# Designing an antibody Fv against TATA-box-binding protein

Our target is TATA-box-binding protein: MFTPLSTPGHPMTFLTPATPSSANPGIIPQIVSVVSTANLGCKLDLKKIVRHAKDAQYDPKKFAAVIMRIREPRTTAQIFKSGKMSVLGAKSEEDSKIAARRYARIIQKLGFEVKFSNFKIQSIVGVCDVKFHIRLEGLVLAHKLISSYEPELFPGLIYHMANPRVVVTIFVHGKIVLTGAKMKSEIYEAFDYIYPILKQFKI

We start from this Fv, with each chain numbered sequentially: VH: EVQLVESGGGLVQPGGSLRLSCAASGFFIVLSVVHWVRQSPGKGLEWVARIDQIMGERRYADSVKGRFTISADTSKNTAYLQMNSLRAEDTAIYYCSRSLFRGPNRLDYWGQGTLVTVSS VL: DIQMTQSPILLSASVGDRVTITCRASQDIKSKVAWYQQRTNGSPRLLIYSASTLQSGVPSRFSGSRSGTDFTLTISSLQPEDIADYYCQQSKTAPFTFGAGTKVEIK

In silico complex, binder last:
């Protein structure tokens, strides 16, 4: 997996690590969900919000937040009494931030002293299909320290990539799920890294 | 807190239609497999359908194939069961439930259910 | 379809008793069985999955086991709050069929 570096002038380096092949034939994972959080900077009266806002729901017996939706970007927000907010369902980081700001403005127009801060992408989910079957038993043996495959429990192999820090779930039929990324480039980088490994175990 | 809330049940005539909703809170439905399970006094628990959005897979019990359609909307964090051509034997409490995308197949959270009554 | 034959239908026991409920699968399903508890007017609650793994938050008096296609839910010392209906479910392949249920009551 790893080989020493060979570049002169670098201490401890006499070989470069084996770089995964860029043999990816142009498969690009699809971003299917982005989740972000932000602070509205004030405490909120959730009953007032649901009473006066369009397309808002609040049932404190079921969930401690107002559920609010907008059409553009098409998303859902969970808005808490503390002023914390989560935004779900965006298809990009940019759209998630745009949506978060639009929810903040809606709350501000209801008379709350909103101070939008601490916007953060919490998770990005990507999926793709490599279009071939994968010998998962071989893959897990080759990567024992960072992967697990227990088909009695779950039919997919779970691969814990360190750089980027992404969890890659690999199914025998070639479906790939990438989770835990903080930006979309990490999804693309993780897939480009894993693809030659998957090819090694192509059936 | 993980929660599932069903809605949309009610009284409907045979041959009619209803759409049930399953609103998820505290988790991402895109990272879950959502199931519908129904319960009637004479039949106990009966698994009805499931959807795995990521894998693009839908499965149905034979008793509802061709009449029921399961779907989900990631932006609303909500799953749906469209029920068409309803029959008296479809009368039941309908629960939505989930299993995590990764991990053993088990229904670890259930909603409180919504009653569907099919009668003239 | 895989049938799950659950017995007994009704089980009466005293507080403190060891209680066993059995399910038999109509074909090999490995350990892909879950057990659920349903109290009156409640929703089902997961107790055991993968035949013997205890779900988080479930009291340790509950346990599950497998012998071939025979599966057992055991309550080592029955408590009053364990009055409920209990269901097994095979989780191997759709349709994910349930057993007919076992009503547990205190005599």
């Amino acid at each position: 997996m790893f080989t020493p570096l060979s570049t002169p002038g670098h201490p401890m380096t006499f070989l470069t690590p084996a770089t995964p092949s860029s043999a990816n034939p142009g498969i690009i994972p699809q971003i299917v969900s982005v989740v972000s959080t932000a602070n509205l900077g004030c405490k909120l009266d959730l009953k007032k919000i649901v009473r006066h806002a369009k397309d808002a729901q609040y049932d404190p017996k079921k969930f401690a937040a107002v559920i609010m939706r907008i059409r553009e970007p098409r998303t859902t927000a969970q808005i808490f009494k503390s002023g914390k907010m989560s935004v779900l369902g965006a298809k990009s980081e940019e759209d998630s931030k745009i949506a978060a700001r639009r929810y903040a403005r809606i709350i501000q127009k209801l008379g709350f002293e909103v101070k939008f801060s601490n916007f953060k992408i919490q998770s990005i989910v990507g999926v793709c299909d490599v279009k071939f079957h994968i010998r998962l038993e071989g893959l897990v043996l080759a990567h024992k320290l960072i992967s697990s495959y227990e088909p009695e429990l779950f039919p997919g192999l779970i691969y814990h990539m360190a750089n980027p820090r992404v969890v890659v779930t690999i199914f025998v039929h070639g479906k790939i799920v990438l989770t835990g990324a903080k930006m979309k480039s990490e999804i693309y980088e993780a897939f480009d890294y894993i693809y030659p490994i998957l090819k090694q175990f192509k059936i | 807190e993980v929660q599932l809330v069903e809605s949309g049940g009610g009284l409907v005539q045979p041959g009619g239609s209803l759409r049930l909703s399953c609103a998820a809170s505290g988790f991402f439905i895109v990272l879950s497999v959502v199931h519908w399970v129904r319960q009637s006094p004479g039949k106990g628990l009966e698994w009805v359908a499931r959807i795995d959005q990521i894998m693009g897979e839908r499965r149905y019990a034979d008793s509802v194939k061709g009449r029921f359609t399961i779907s989900a909307d990631t932006s609303k964090n909500t799953a749906y069961l469209q029920m068409n051509s309803l029959r008296a034997e479809d009368t039941a409490i309908y629960y939505c439930s989930r299993s995590l995308f990764r991990g053993p197949n088990r229904l670890d959270y259930w909603g409180q259910g919504t009653l569907v009554t099919v009668s003239s | 379809d895989i049938q799950m034959t659950q017995s007994p239908i009704l089980l009466s026991a005293s507080v403190g008793d060891r209680v066993t409920i059995t399910c038999r699968a109509s074909q090999d399903i490995k350990s892909k069985v879950a057990w659920y508890q349903q109290r009156t007017n409640g929703s089902p609650r997961l107790l055991i999955y993968s035949a013997s793994t205890l779900q988080s938050g479930v009291p340790s008096r509950f346990s599950g086991s497998r012998s071939g296609t025979d599966f057992t839910l055991t309550i080592s010392s029955l408590q009053p709050e364990d009055i409920a209906d209990y269901y097994c479910q095979q989780s191997k392949t759709a349709p994910f069929t349930f057993g007919a249920g076992t009503k547990v009551e205190i005599k």

Every structure here, and every verdict on whether binding rises, falls or holds, is computed rather than measured.

## 1. Heavy I54L/N105L, light S50N

We begin with heavy I54L/N105L and light S50N, and predicted binding is reduced. Heavy I54 originally rests against target V127 and V177, while the other two positions only graze target L153. Leucine branches differently and may fit those valines less well, but the candidate cannot be placed reliably enough to tell.

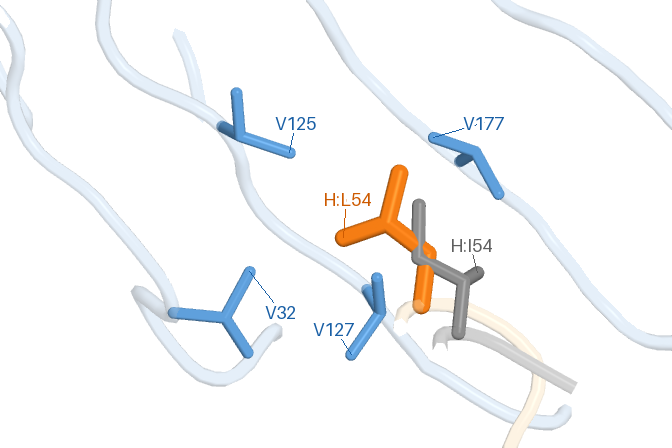
Heavy I54L is shown with the old side chain gray, the new one orange, and target V32, V125, V127 and V177 blue. These views use one predicted model apiece and draw its polar contacts as dashes; the text follows the consensus of the predictions, so the two can differ.

## 2. Heavy P104R/N105D

Next, heavy P104R/N105D scores below the starting design, which remains the current lead. Heavy P104, in CDR-H3, lies against target L153. We have no dependable new structure, but losing a rigid proline and putting two charges beside a leucine could both be costly.

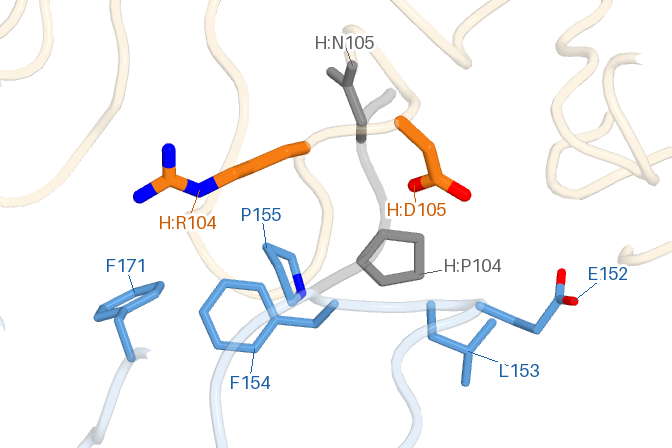
Heavy P104R/N105D is overlaid on the earlier pose, near target E152, L153 and F154.

## 3. Heavy F28L/G103D/P104L

With heavy F28L/G103D/P104L, predicted binding drops. Heavy F28 covers target V35 and L88 in the current lead, and heavy G103 skirts target L153 and F154. Aspartate may suit that greasy patch poorly, although the new arrangement is uncertain and any of the mutations could be responsible.

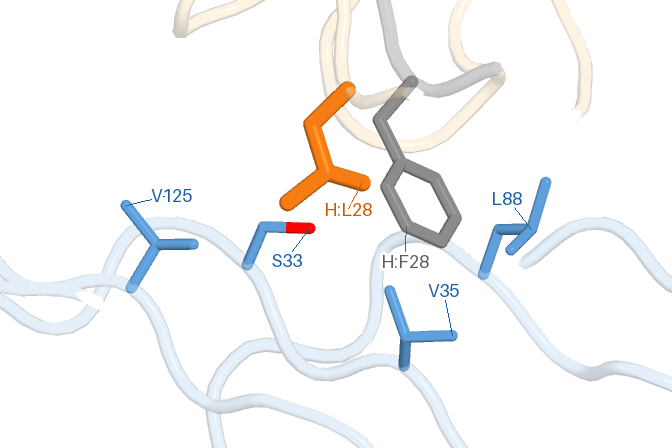
Heavy F28L appears with target S33, V35, L88 and V125.

## 4. Heavy G103T, light S31T/S50G

Heavy G103T with light S31T/S50G scores below the current lead. The original residues make glancing contact at most, and the candidate has no trustworthy placement, so contacts do not explain the loss.

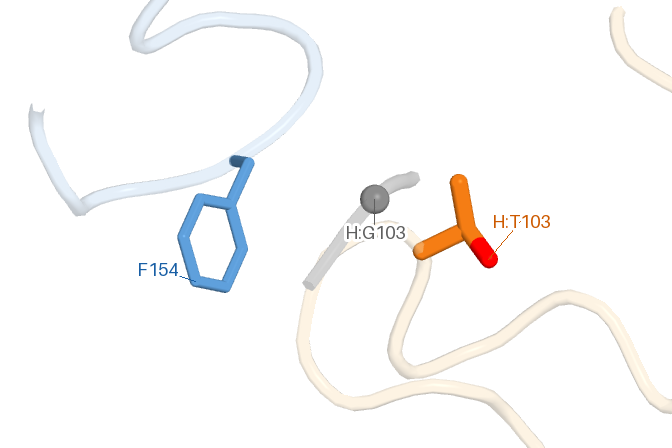
Heavy G103T is drawn beside target F154.

## 5. Heavy F28Y, light K32R

Heavy F28Y with light K32R leaves predicted binding essentially unchanged. The tyrosine keeps target V35 and L88 and reaches S123. The arginine stays against target E152 and adds a hydrogen bond to its backbone. Elsewhere, packing increases, but heavy K76 loses a backbone hydrogen bond to target R69. Extra contacts, then, need not mean progress, and we keep the starting design.

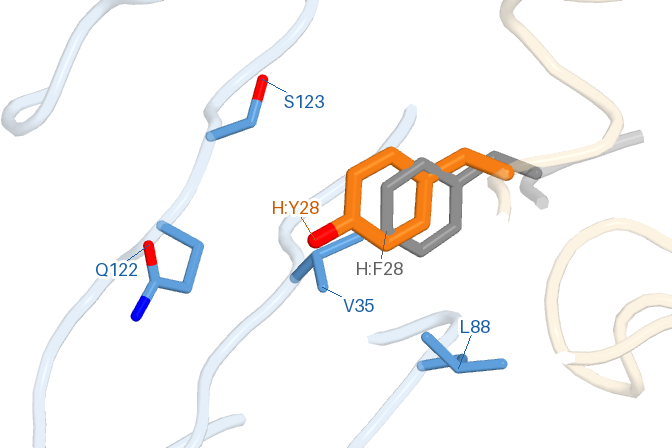
Heavy F28Y is shown among target V35, L88, Q122 and S123.

## 6. Heavy L31H/P104V, light K30L

Now take heavy L31H/P104V with light K30L: predicted binding is reduced. In the current lead, heavy L31 and P104 meet target V125 and L153 respectively, while light K30 brushes target E152. Histidine may be too polar a partner for valine, though we lack a firm model of the new contacts.

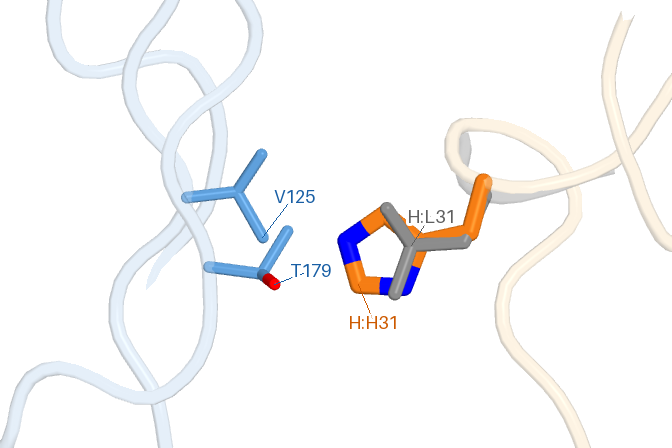
Heavy L31H is laid onto the earlier pose beside target V125 and T179.

## 7. Heavy L31K, light S31D

Heavy L31K with light S31D scores below the current lead. Light S31 has no lasting contact, so suspicion falls on placing a charge where heavy L31 meets target V125. That remains an inference, since the candidate's position is unresolved.

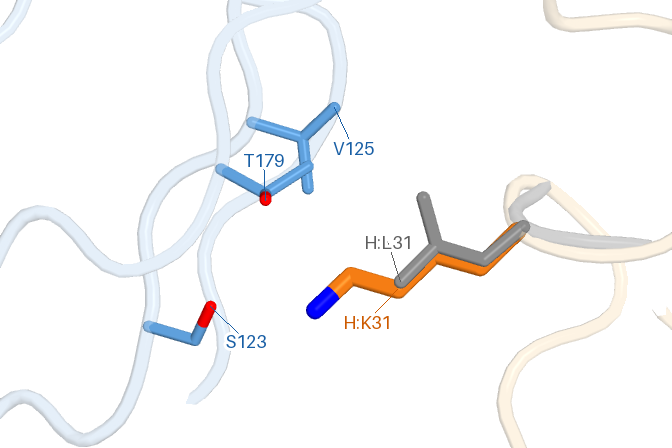
Heavy L31K is superimposed on the earlier pose with target S123, V125 and T179.

## 8. Heavy F28T/F101W

With heavy F28T/F101W, predicted binding is greatly improved. The tryptophan keeps phenylalanine's contacts with target T169, F171 and V177 and extends to F154. The threonine gives up the packing on target V35 and L88, merely skimming S33 and V35. Elsewhere, light K32 gains a hydrogen bond to the target E152 backbone, while heavy I54 and M55 lose some packing.

The larger ring plausibly fills this hydrophobic surface better, but we cannot separate the two mutations. Both go forward in the current lead.

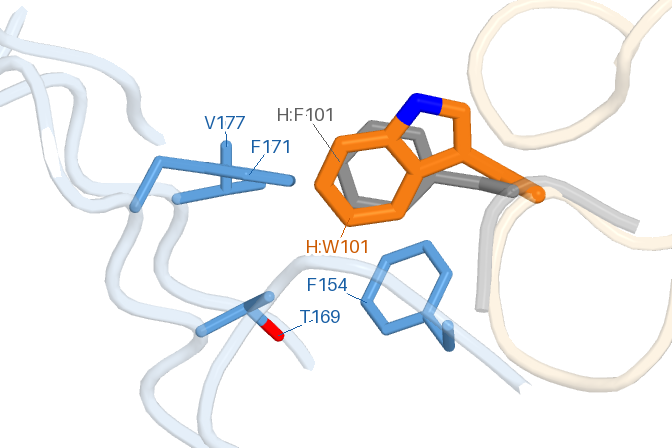
Heavy F101W is shown against target F154, T169, F171 and V177.

## 9. Heavy G26Y/G103A/P104Y

Heavy G26Y/G103A/P104Y scores far below the current lead. Heavy Y26 reaches target F63 and F80, heavy Y104 meets target F154, and the alanine makes no persistent contact. However, the backbone hydrogen bond from heavy G26 to target Q78 disappears. Heavy R102 also loses its packing on target T169 and its hydrogen bond to T179. The added aromatic contact apparently fails to repay those losses.

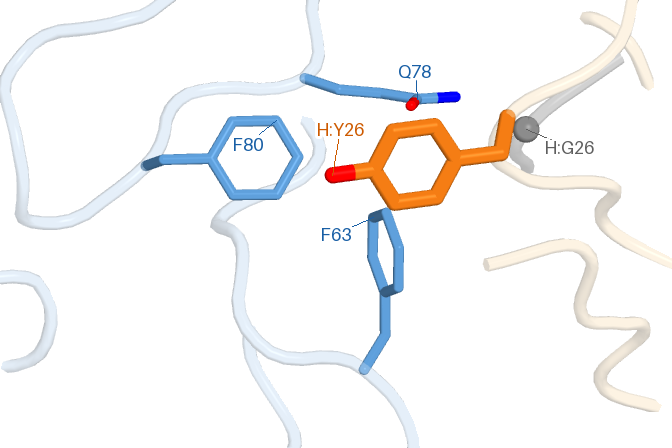
Heavy G26Y appears with target F63, Q78 and F80.

## 10. Heavy V30L/G103A, light K32L

Heavy V30L/G103A with light K32L improves predicted binding. Where heavy V30 only grazes target V32 and S33, the longer leucine settles against target V125. The alanine has no steady partner, but neighboring heavy P104 now lies against target F154. Light L32 gives up lysine's hydrogen bond to target E152, and heavy R102 loses its packing on target T169.

Better hydrophobic fit may outweigh these losses, though no mutation earns the credit alone. This candidate becomes the current lead.

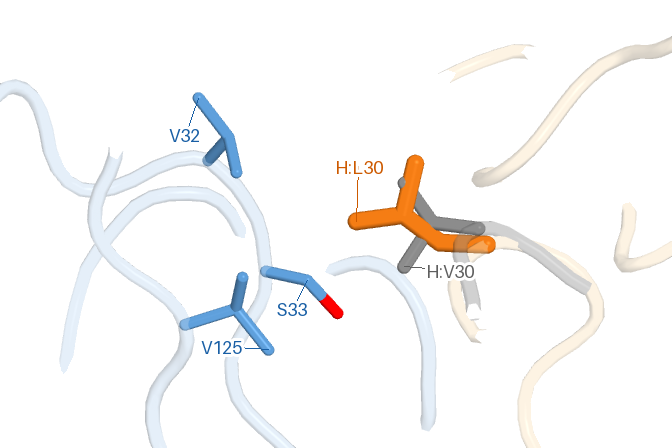
Heavy V30L is drawn with target V32, S33 and V125.

## 11. Heavy L31V/W101I

For heavy L31V/W101I, predicted binding is sharply reduced. Both side chains stay hydrophobic but shrink. No reliable complex emerges, so we can only suppose that valine falls short of target V125, or that isoleucine cannot span the surface under the tryptophan.

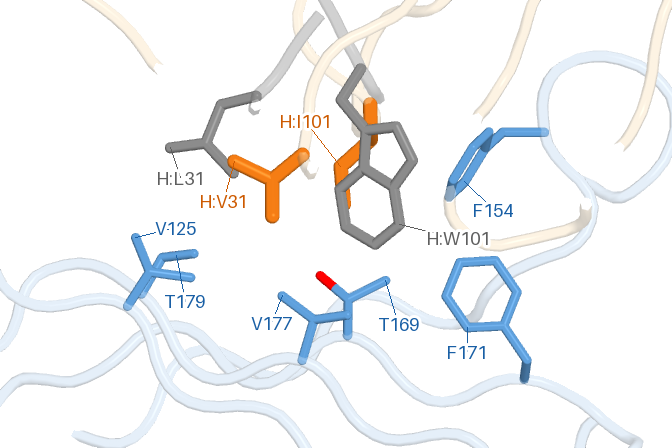
Heavy L31V/W101I is shown with target V125, F154, T169, F171, V177 and T179.

## 12. Heavy F27Y/L31Y, light L32T

Heavy F27Y/L31Y with light L32T scores far below the current lead. Heavy position 27 and light position 32 remain marginal contacts, while heavy Y31 leans on target T179 instead of V125. Backbone hydrogen bonds vanish from heavy I54 to target K175 and from heavy K76 to target T76, suggesting that the bulky ring may shift the wider interface.

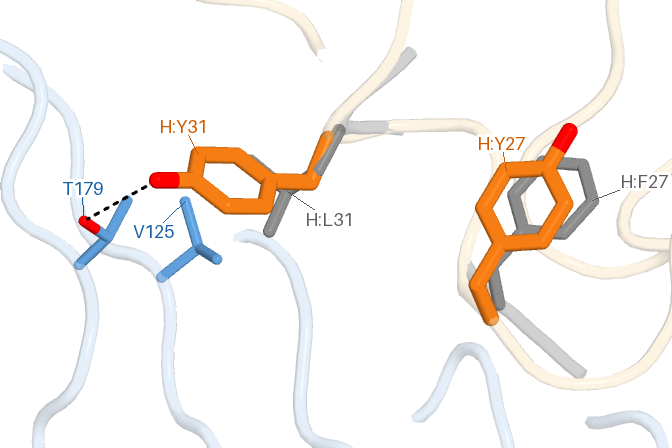
Heavy F27Y/L31Y appears with target V125 and T179.

## 13. Heavy M55L/N105K

After heavy M55L/N105K, predicted binding is about the same. The leucine keeps target F171 but loses K175. The lysine, replacing a largely unengaged asparagine, touches target L153 and hydrogen-bonds to the E152 backbone. Gain and loss may cancel, and neither mutation is kept.

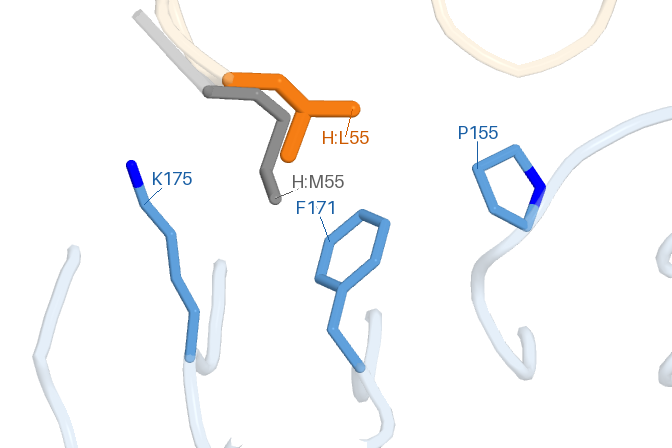
Heavy M55L is drawn near target P155, F171 and K175.

## 14. Heavy F27V/W101Y/P104L

Heavy F27V/W101Y/P104L greatly reduces predicted binding. The tyrosine retains target F154 and T169 but no longer covers F171 and V177. It hydrogen-bonds to target T169, while heavy R102 loses its own bond there. Heavy L104 loosens the contact with target F154, and heavy position 27 stays peripheral. Poorer coverage by CDR-H3 is a likely explanation.

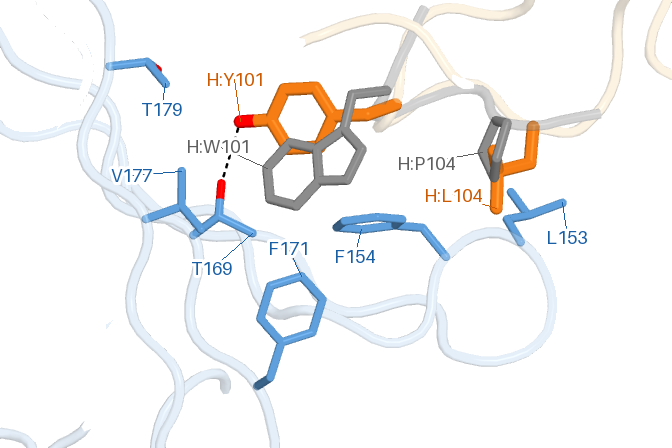
Heavy W101Y/P104L is shown among target L153, F154, T169, F171, V177 and T179.

## 15. Heavy M55E/R102S, light L32K

Heavy M55E/R102S with light L32K scores far below the current lead. There, heavy R102 lies along target F154 and I158 and hydrogen-bonds to T169 and T179, a reach serine cannot match. Glutamate also brings charge to where heavy M55 meets target F171, while the light mutation restores the original lysine. Either heavy mutation could hurt, but the new geometry is undetermined.

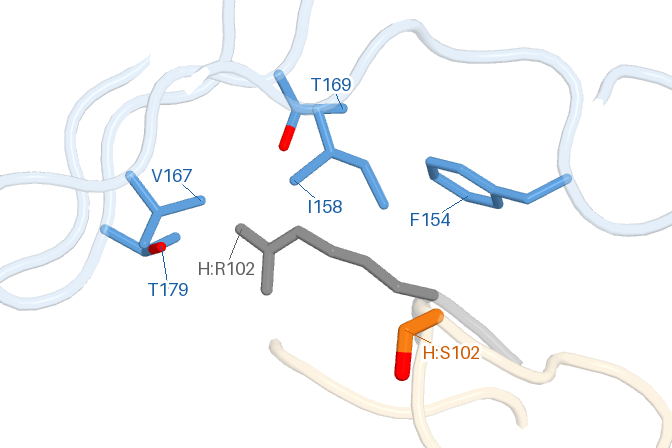
Heavy R102S is overlaid on the earlier pose with target F154, I158, V167, T169 and T179.

## 16. Heavy F27L/W101L/R102G

With heavy F27L/W101L/R102G, predicted binding falls steeply. Heavy F27 only brushes target L88, but the other mutations remove both the broad ring and the arginine that bonds to target T169 and T179. That probably strips CDR-H3 of its main anchors, although no convincing placement is available to check.

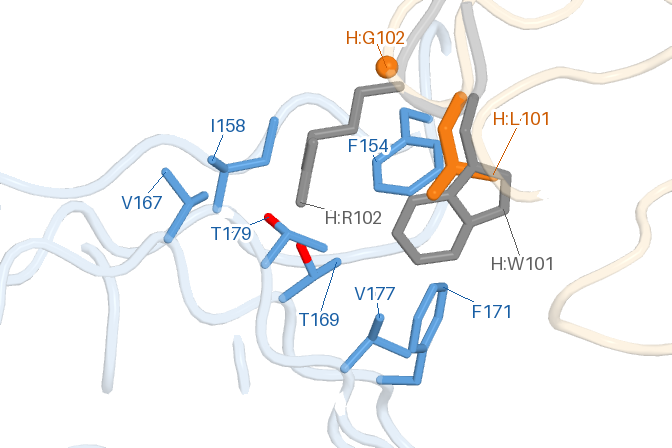
Heavy W101L/R102G is laid onto the earlier pose near target F154, I158, T169, F171, V177 and T179.

## What this target wants from a binder

The best design overall is candidate 10, which carries heavy F28T/V30L/F101W/G103A and light K32L and scores far above the start.

Here is its sequence: VH: EVQLVESGGGLVQPGGSLRLSCAASGFTILLSVVHWVRQSPGKGLEWVARIDQIMGERRYADSVKGRFTISADTSKNTAYLQMNSLRAEDTAIYYCSRSLWRAPNRLDYWGQGTLVTVSS VL: DIQMTQSPILLSASVGDRVTITCRASQDIKSLVAWYQQRTNGSPRLLIYSASTLQSGVPSRFSGSRSGTDFTLTISSLQPEDIADYYCQQSKTAPFTFGAGTKVEIK

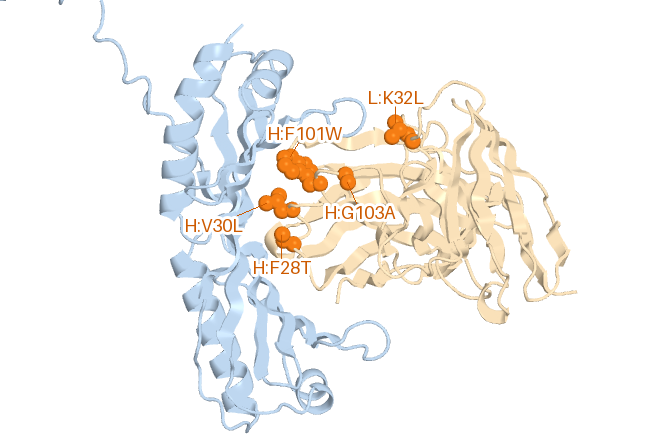
The final complex shows the target in pale blue, the binder in pale orange, and side chains that differ from the start as orange spheres.

So what do the predictions favor? In CDR-H3, they favor a broad aromatic, heavy W101, across target F154, T169, F171 and V177. Beside it, heavy R102 supplies a long side chain that hydrogen-bonds to target T169 and T179, and heavy P104 rests on target F154.

Around that center, they favor medium-sized hydrophobic residues: heavy L30 and L31 on target V125, heavy I54 on target V177, and heavy M55 on target F171. The framework takes part too, with heavy D73 forming a salt bridge to target R74 and heavy S75 pairing backbones with target T76. Heavy position 28 need not be aromatic, nor light position 32 charged.

They argue against shrinking heavy W101 or R102, replacing heavy L31 or P104, and adding bulk at the expense of existing hydrogen bonds. Because every candidate combines mutations, these preferences are patterns across the predictions rather than isolated effects.